# Mutating a minibinder against ribosomal RNA large subunit methyltransferase H

The target is bacterial ribosomal RNA large subunit methyltransferase H.

Target sequence: MKLHVISVGRLREAYFKAACDEYASRIRHYLPLEELEVPSATGDIGNGSGHGALRVEGESILRQVPKSSKLIAMDVRGERFTSEQVSQLLQAEMSASTQHLVFAIGGAWGLSPQLLETANLRLSLSSMTFPHELARLVLLEQIYRALTIWRGLPYHK

Starting binder sequence: GSDASDELEDILERIKRDHEEKGKKIKRKAKSGKASKKELKKDLKVYEGLAKVILILAKAIKQ

Predicted starting complex, target first:
Amino acid sequence: MKLHVISVGRLREAYFKAACDEYASRIRHYLPLEELEVPSATGDIGNGSGHGALRVEGESILRQVPKSSKLIAMDVRGERFTSEQVSQLLQAEMSASTQHLVFAIGGAWGLSPQLLETANLRLSLSSMTFPHELARLVLLEQIYRALTIWRGLPYHK
Amino acid sequence: GSDASDELEDILERIKRDHEEKGKKIKRKAKSGKASKKELKKDLKVYEGLAKVILILAKAIKQ
């Protein structure tokens, strides 16, 4: 099984990039991981362009989703999972011979309705809304934590 | 509780633990003399990055 994290926008701050790269490196000891960034469609012009940006971003993400993927939309309104439940999710998909497990993280406007309807699961790791860079870091830490639970390592506690 | 503040505090404590373990690992590598200067510089960048993320997350919790 190959993991994919597809995010809208790039990590602007070097400290977010350094922290995310650390957890991505840990994940890659257990499973192949591909990280992709799609362009943010948010312009610097005006606040009225949110609907167009959201649709364009959603289409960009969906174009990057491999055929025969399980798509997980990261959404604060989605089903809230504990770290144990994230581990059970990863284990279930490995047992089902899933080729591609894809986590999508939206930009400033969240994820498009089309993407949310297409997703196999809408997942929440916290009831709080995070800035997108922090959401990416939290997701990567939680994926790593779920892999440590799967392997019986003493990281989760 | 189950409020959003408790969830963020749990995430913060996990990241704090990783930051502490990274610091211990850097100390052991430097003392052993086996790690290159490039490897230690990369490890220090991660250590400092986690420290900064901790401050940002802690500030978010208190607001």

Every structure here is a prediction, and every binding outcome is computed from those structures rather than measured.

## S5D

Binder S5 sits in the N-terminal loop and has no consistent contact with the target. With aspartate there, the variant ranks better than the start, so S5D is kept.

D5 has no steady partner in this model either, although binder L57, on helix 2, now rests against target L134. The local contacts don't explain the gain.

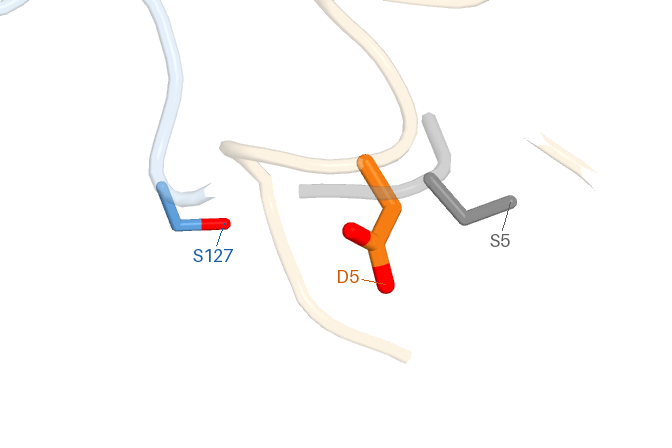
S5D near target S127, with the old binder laid onto the new pose, the old side chain in gray, the new one in orange and the target residue in blue. Only one of the repeated predictions is pictured each time, with dashes for its possible hydrogen bonds; the description keeps to bonds found in a majority of the models.

## I61W

Binder I61, near the end of helix 2, only grazes target M128. Tryptophan is predicted to destabilize the complex severely compared with the best design so far, and I61 stays.

The binder can no longer be placed with confidence. A plausible reading is that the position has too little room for an indole ring, however light the original contact.

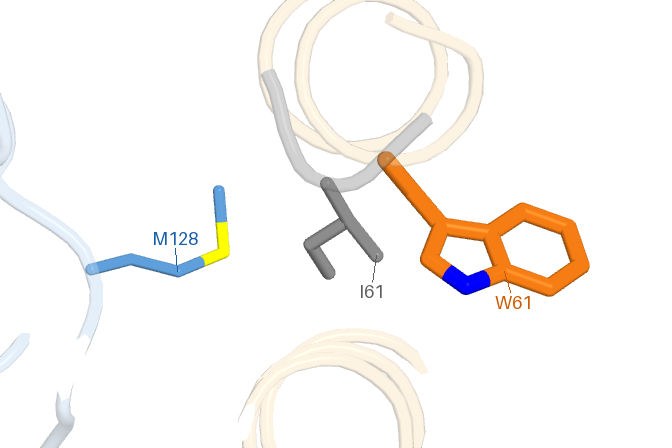
I61W beside target M128.

## R14L

On helix 1, binder R14 lies against target R145 and Y155 and hydrogen-bonds to the backbone of that tyrosine. Predicted binding is greatly reduced with leucine, so the mutation is dropped.

No reliable pose emerges. Leucine is shorter than arginine and its side chain cannot donate a hydrogen bond, so it probably gives up the link to this target loop.

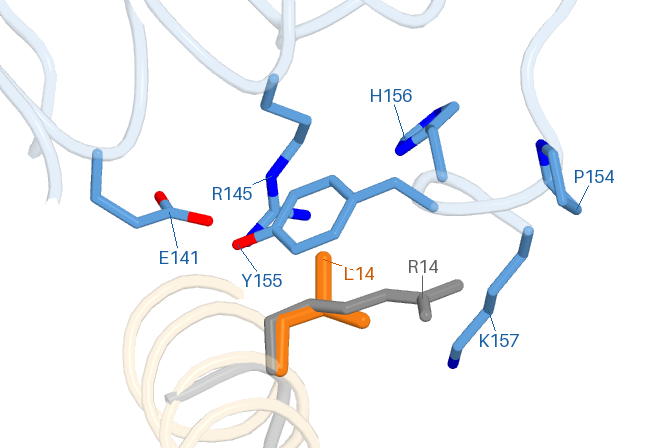
R14L with target E141, R145 and P154 through K157.

## R17K

Binder R17, also on helix 1, brushes target K157. Swapping it for lysine is predicted to stabilize the complex, and R17K joins S5D in the best design so far.

K17 makes no lasting contact with the target. Losing a close approach between positive side chains may help, but lysine carries the same charge as arginine, so that explanation is tentative.

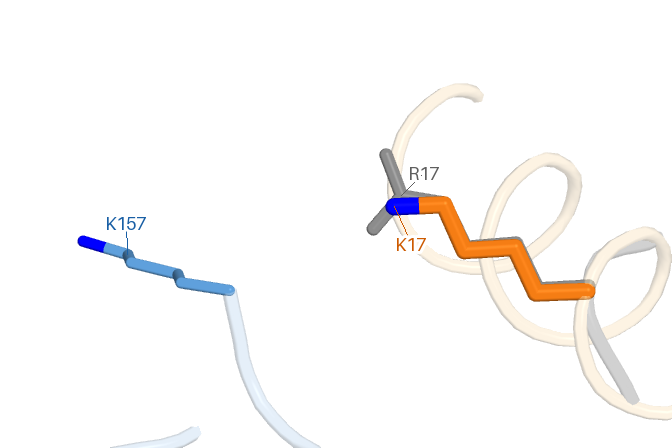
R17K beside target K157.

## I11L

Binder I11 sits on helix 1 against target Q142. The leucine variant ranks far worse and is set aside.

L11 leans on target E141 instead. Binder E7 gains a hydrogen bond to target S83 but approaches the like charge of target E84. Meanwhile, binder R14 comes off target R145, and binder D18 loses its packing with target Y23 and its hydrogen bond to target Y155. Moving the side chain's branch point outward seems enough to disturb contacts along the helix.

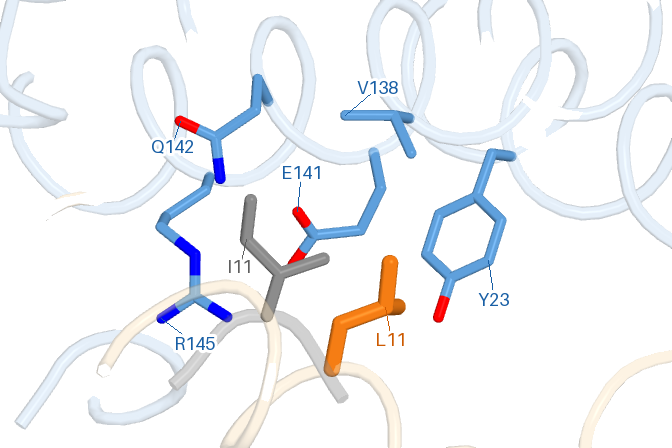
I11L among target Y23, V138, E141, Q142 and R145.

## I15F

Binder I15, on helix 1, makes only glancing contact with target Y23 and E141. Phenylalanine is predicted to diminish binding, so isoleucine remains.

F15 packs against target Y23, L137, V138 and E141, and the pose shifts. Binder E7 picks up hydrogen bonds to target S126 and S127, while binder L8 leaves target S126 and binder L50 leaves target A19. The ring apparently wins its own contacts at the cost of how both helices sit.

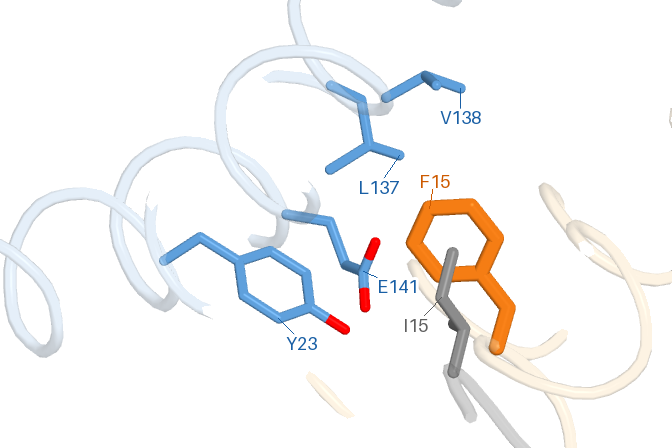
I15F with target Y23, L137, V138 and E141.

## D3R+A4L+R14E+K52R

In the binder's loop, D3 has no steady partner and A4 touches target S127. Binder R14 lies along target R145, Y155 and H156 and bonds to the Y155 backbone, while binder K52, on helix 2, rests on target Y15. Together, the mutations rank far worse, and none is kept.

There is no trustworthy pose to inspect. Glutamate might look like a good partner for target R145, but it cannot donate arginine's hydrogen bond. That makes R14E a suspect, though this variant does not isolate it.

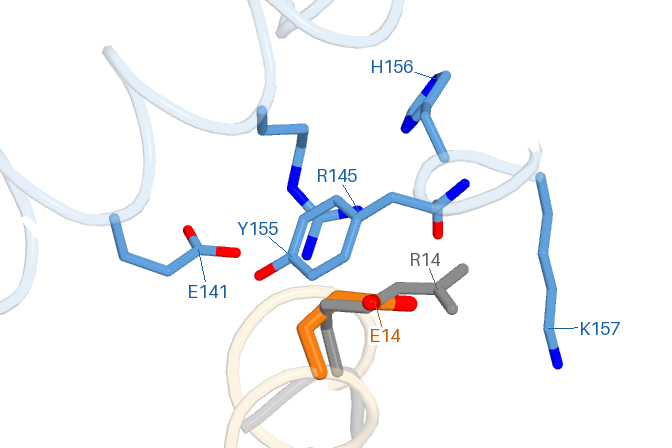
R14E with target E141, R145, Y155, H156 and K157.

## I11Y

This mutation replaces binder I11, the neighbor of target Q142, with tyrosine. Predicted binding is sharply reduced, and the best design so far is unchanged.

The model finds no convincing placement for the binder. Position 11 faces a target helix at close range, where a long, rigid aromatic side chain probably cannot fit.

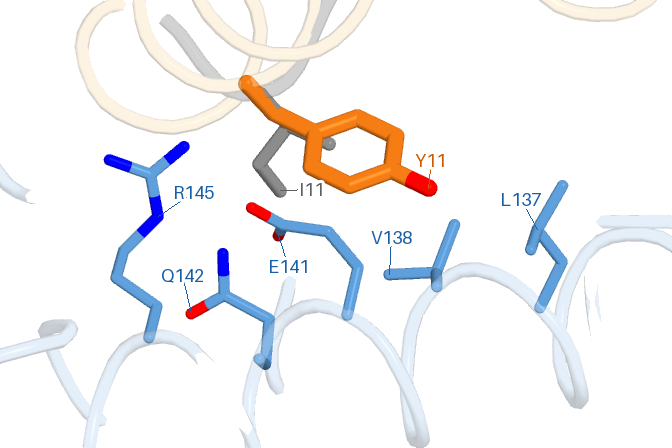
I11Y among target L137, V138, E141, Q142 and R145.

## K22L

Binder K22, on helix 1, forms a salt bridge with target E22. Leucine here is predicted to destabilize the complex strongly and is not carried forward.

L22 has no regular target contact. Binder D18 also stops packing against target Y155, and binder R14 moves away from the charge of target R145. The salt bridge likely helps hold this end of the helix in place, which a neutral side chain cannot do in the same way.

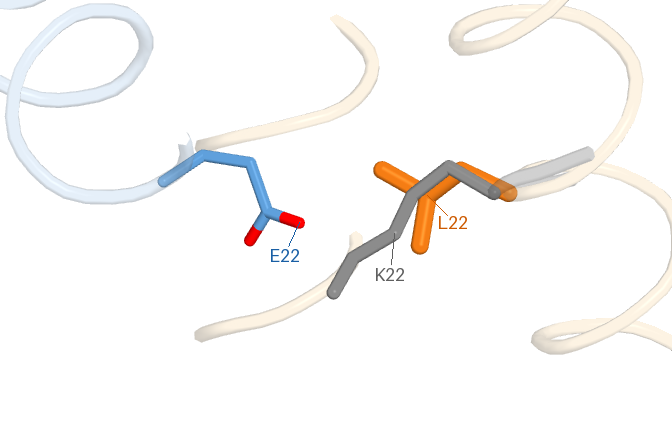
Binder K22L opposite target E22.

## L50V

On helix 2, binder L50 nestles against target A19 and Y23. The valine variant ranks far worse, so L50 stays.

No dependable pose results. Valine is still hydrophobic, but it is shorter and less favorable in a helix, and it may simply fail to reach this patch.

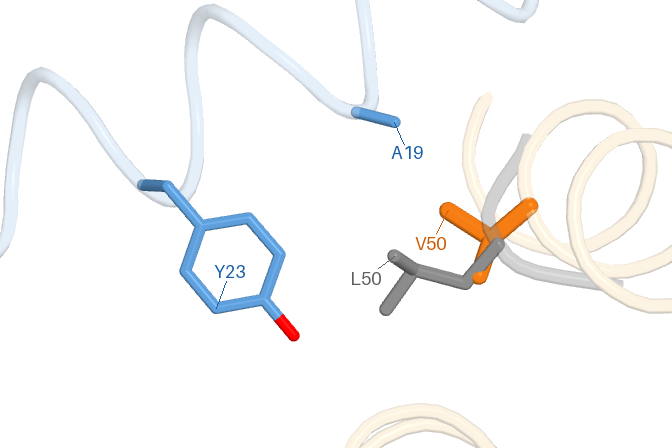
L50V with target A19 and Y23.

## L8F

Binder L8, early in helix 1, packs against target S126, M128 and F130. Phenylalanine is predicted to diminish binding greatly and is discarded.

F8 still meets target M128 and F130, but no longer S126. Binder A4 now touches target M128, and binder E7 hydrogen-bonds to target S126 and the S127 backbone. These contacts don't account for so large a loss, though the bulkier ring may seat the helix less comfortably against the target loop.

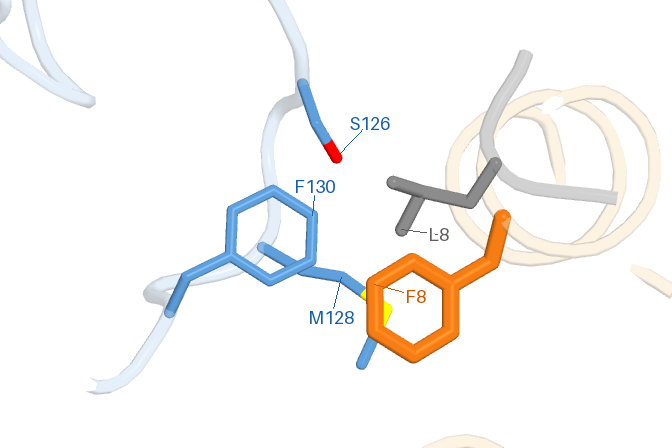
L8F with target S126, M128 and F130.

## E7Q+L8Y+D10W+K22Y

All of these positions are on helix 1. Binder E7 skims target R80, T82 and L125, and binder L8 contacts target S126, M128 and F130. Binder D10 and K22 form salt bridges with target R145 and E22, respectively. Predicted binding is much reduced, and the whole set is dropped.

The binder's placement becomes uncertain. Removing the salt bridges while adding bulky aromatics could hurt in several ways, and no single mutation can be blamed.

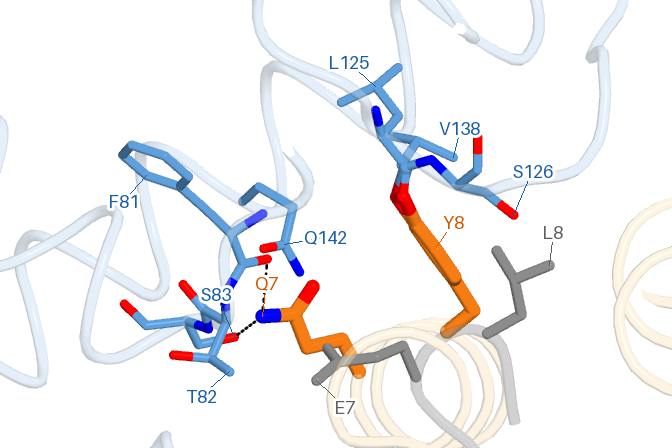
L8Y and E7Q with target F81, T82, S83, L125, S126, V138 and Q142.

## R14I

Binder R14 sits close to the like charge of target R145, packs against it and target Y155 and H156, and bonds to the Y155 backbone. With isoleucine, the design ranks far worse, so arginine is retained.

As with leucine, no credible pose appears. Arginine's reach and hydrogen bonding seem to be worth more than any relief from charge repulsion.

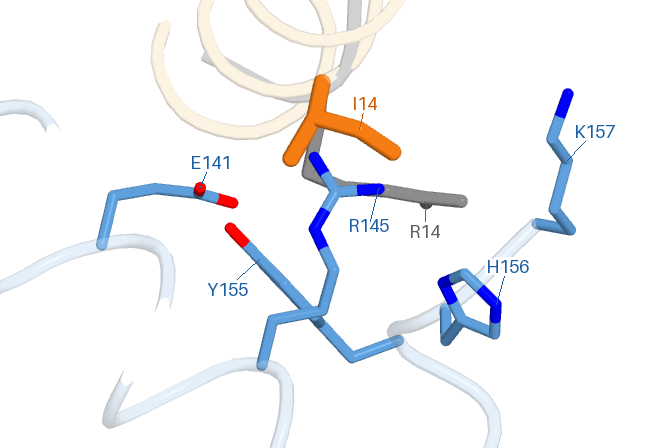
R14I with target E141, R145, Y155, H156 and K157.

## A60V

Binder A60, late in helix 2, just reaches target M128 and L134. Valine is predicted to boost binding, and the best design so far becomes S5D+R17K+A60V.

V60 packs against target F130 and L134. Its extra methyl groups probably fill hydrophobic space that alanine leaves open, without demanding much more room.

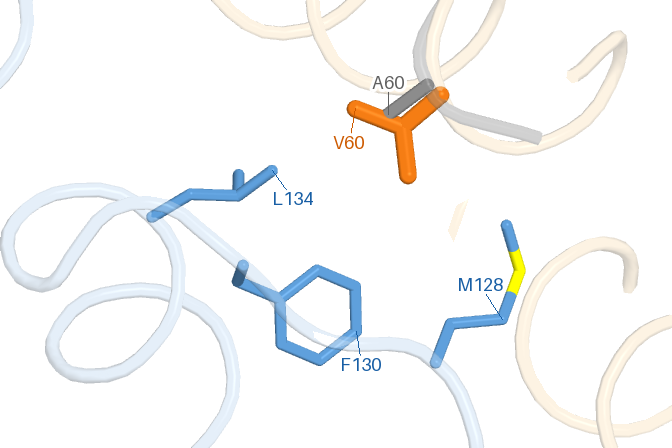
A60V with target M128, F130 and L134.

## I11T

Here binder I11, which rests on target Q142, becomes threonine. The variant ranks worse and is not adopted.

T11 hydrogen-bonds to target E141 and Q142 and packs against E141. Backbone hydrogen bonds appear between binder E7 and target Q142 and between binder D10 and target R145, and binder L8 trades target M128 for V138. However, binder R14 and D18 lose their packing with target R145 and Y23, respectively.

Threonine shares isoleucine's beta branching, which may be why it costs less than leucine or tyrosine. In this background, the new polar contacts apparently fall short of repaying the lost packing.

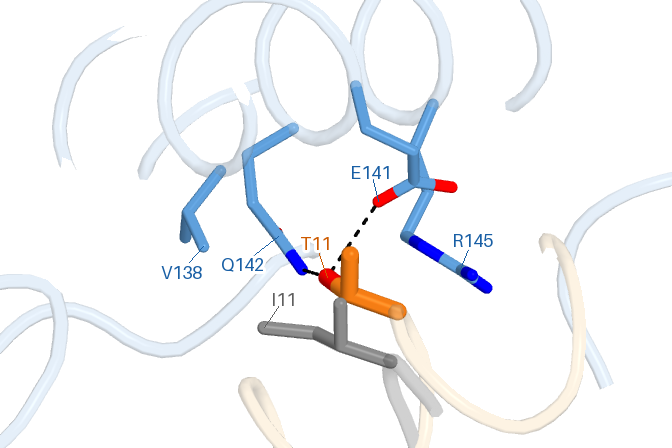
I11T with target V138, E141, Q142 and R145.

## S2N

Binder S2, at the tip of the N-terminal loop, has no stable contact with the target. Predicted binding is essentially unchanged with asparagine, and serine stays.

N2 finds no partner either, as one might expect when one small polar residue replaces another at a probably flexible chain end.

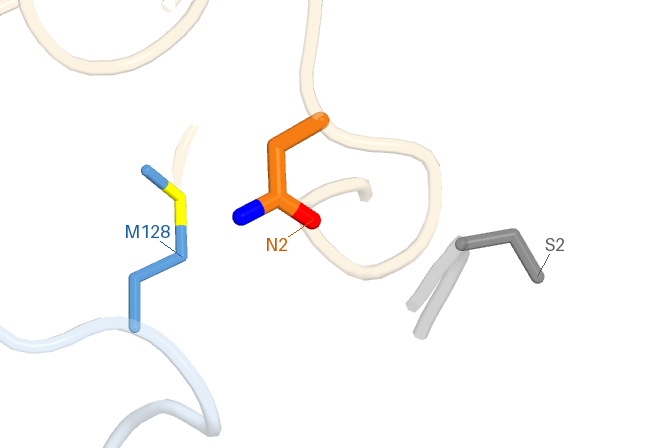
S2N with target M128, the old binder laid onto the new pose.

## A4V+E7R+D18E+L50M

Binder A4 lightly touches target R80, S126 and S127, and binder E7 grazes target R80, T82, S83 and L125. Binder D18 packs and hydrogen-bonds with target Y23 and Y155 and forms a salt bridge with target R26, while binder L50 covers target A19 and Y23. This combination is predicted to destabilize the complex severely, so none of it carries over.

The prediction settles on no clear pose. E7R puts a positive charge near target R80, and D18E lengthens a well-connected side chain. Either could hurt, but their effects cannot be separated from those of the other mutations.

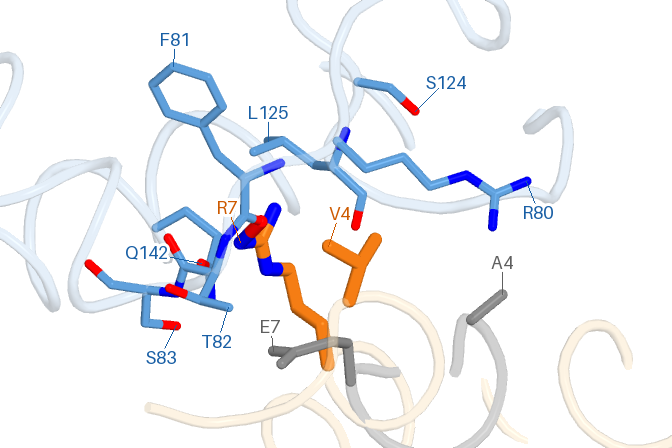
E7R and A4V with target R80 through S83, S124, L125 and Q142.

## D3S+I11T+V46T+G49A

Binder D3 brushes target R80, and binder I11 rests on target Q142. On helix 2, binder V46 lies against target E22, and binder G49 hardly reaches target Y15. Predicted binding is improved, and all four mutations enter the best design so far.

S3 still only grazes target R80, T46 keeps the contact with target E22, and A49 now packs against target Y15. T11 contacts target V138 and E141 and hydrogen-bonds to E141 and Q142. The wider changes seen with I11T alone return, including the backbone hydrogen bonds at binder E7 and D10, the move of L8 to target V138, and the lost packing at binder R14 and D18.

Since I11T alone ranks worse, the gain depends on at least one of its companions. G49A is an appealing candidate, because alanine adds a contact and favors a helix more than glycine does, but no variant tests it separately.

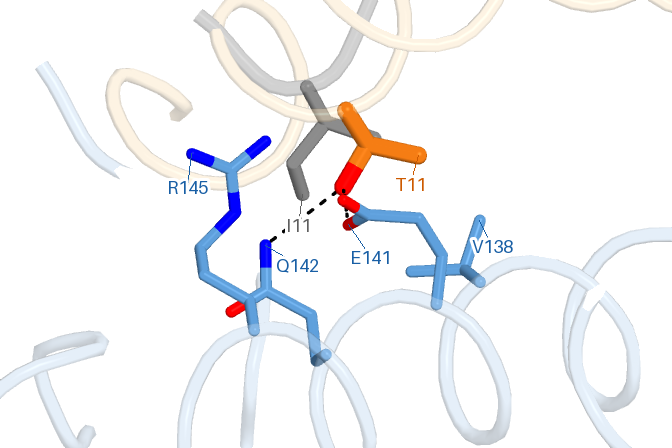
I11T in the combined variant, with target V138, E141, Q142 and R145.

## L8Q

Binder L8 now sits against target F130 and V138. Glutamine is predicted to diminish binding, so leucine is kept.

Q8 hydrogen-bonds to the backbone of target L125 and touches target S126, M128 and F130. Binder D18 regains its packing with target Y23 and its bond to target Y155, and binder L57 reaches target F130, but the backbone bond between binder E7 and target Q142 disappears. Burying a polar amide in a greasy patch may cost more than the added contacts return.

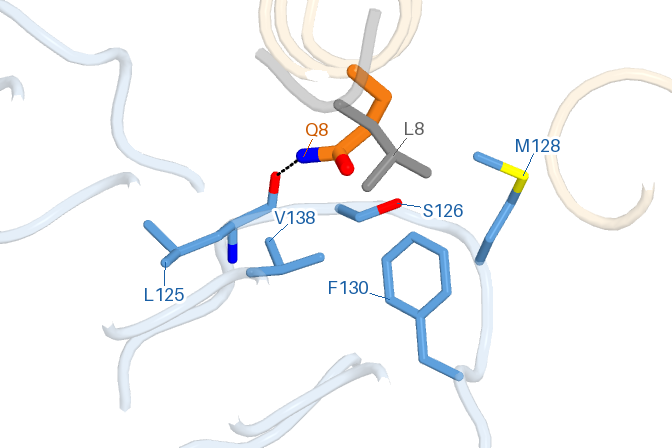
L8Q with target L125, S126, M128, F130 and V138.

## The resulting design and what the target wants

The best design overall is D3S+S5D+I11T+R17K+V46T+G49A+A60V. It ranks far better than the start, and its interface is predicted with confidence.

Final binder sequence: GSSADDELEDTLERIKKDHEEKGKKIKRKAKSGKASKKELKKDLKTYEALAKVILILAKVIKQ

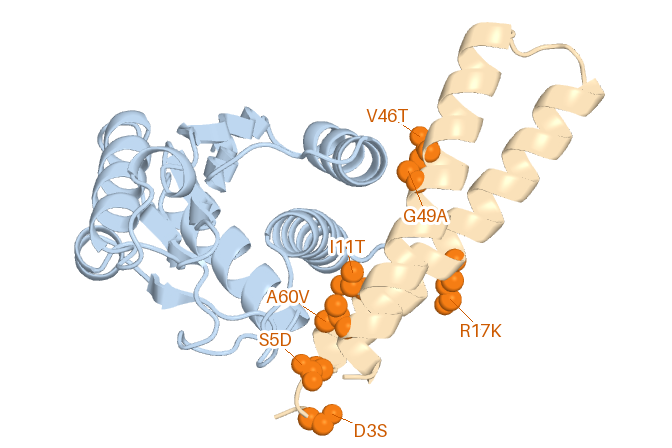
The whole final complex, with the target in pale blue, the binder in pale orange and the side chains that differ from the start as orange spheres.

The predictions favor small to medium aliphatic side chains against the target's hydrophobic surface. On binder helix 2, A49, L50, V53 and I56 together cover target Y15, F16, A19 and L137, while L57 and V60 meet target L134. Position 50 prefers leucine to valine, and position 60 prefers valine to alanine. On helix 1, leucine is the favored residue at position 8, against target F130 and V138, and isoleucine at position 15, against target Y23 and L137.

Helix 1 also carries the main polar contacts. The models favor arginine at position 14, reaching the backbone of target Y155, and place the acidic binder residues E7, D10 and D18 opposite target R80, K157 and R26. Position 11 suits a compact, beta-branched residue: isoleucine, or threonine when accompanied by D3S+V46T+G49A. Lysine is preferred to leucine at position 22, although its salt bridge is not a steady feature of the final model. Aspartate at position 5, which ends up hydrogen-bonded to target S126, and lysine at position 17 also help, for less obvious reasons.

The predictions argue against aromatic bulk at binder positions 8, 11, 15 and 61, against leucine at 11 or glutamine at 8, and against replacing R14 or K22 with hydrophobic residues. Added contacts alone do not ensure better predicted binding here. The models favor modest changes that fill small gaps and keep both helices seated.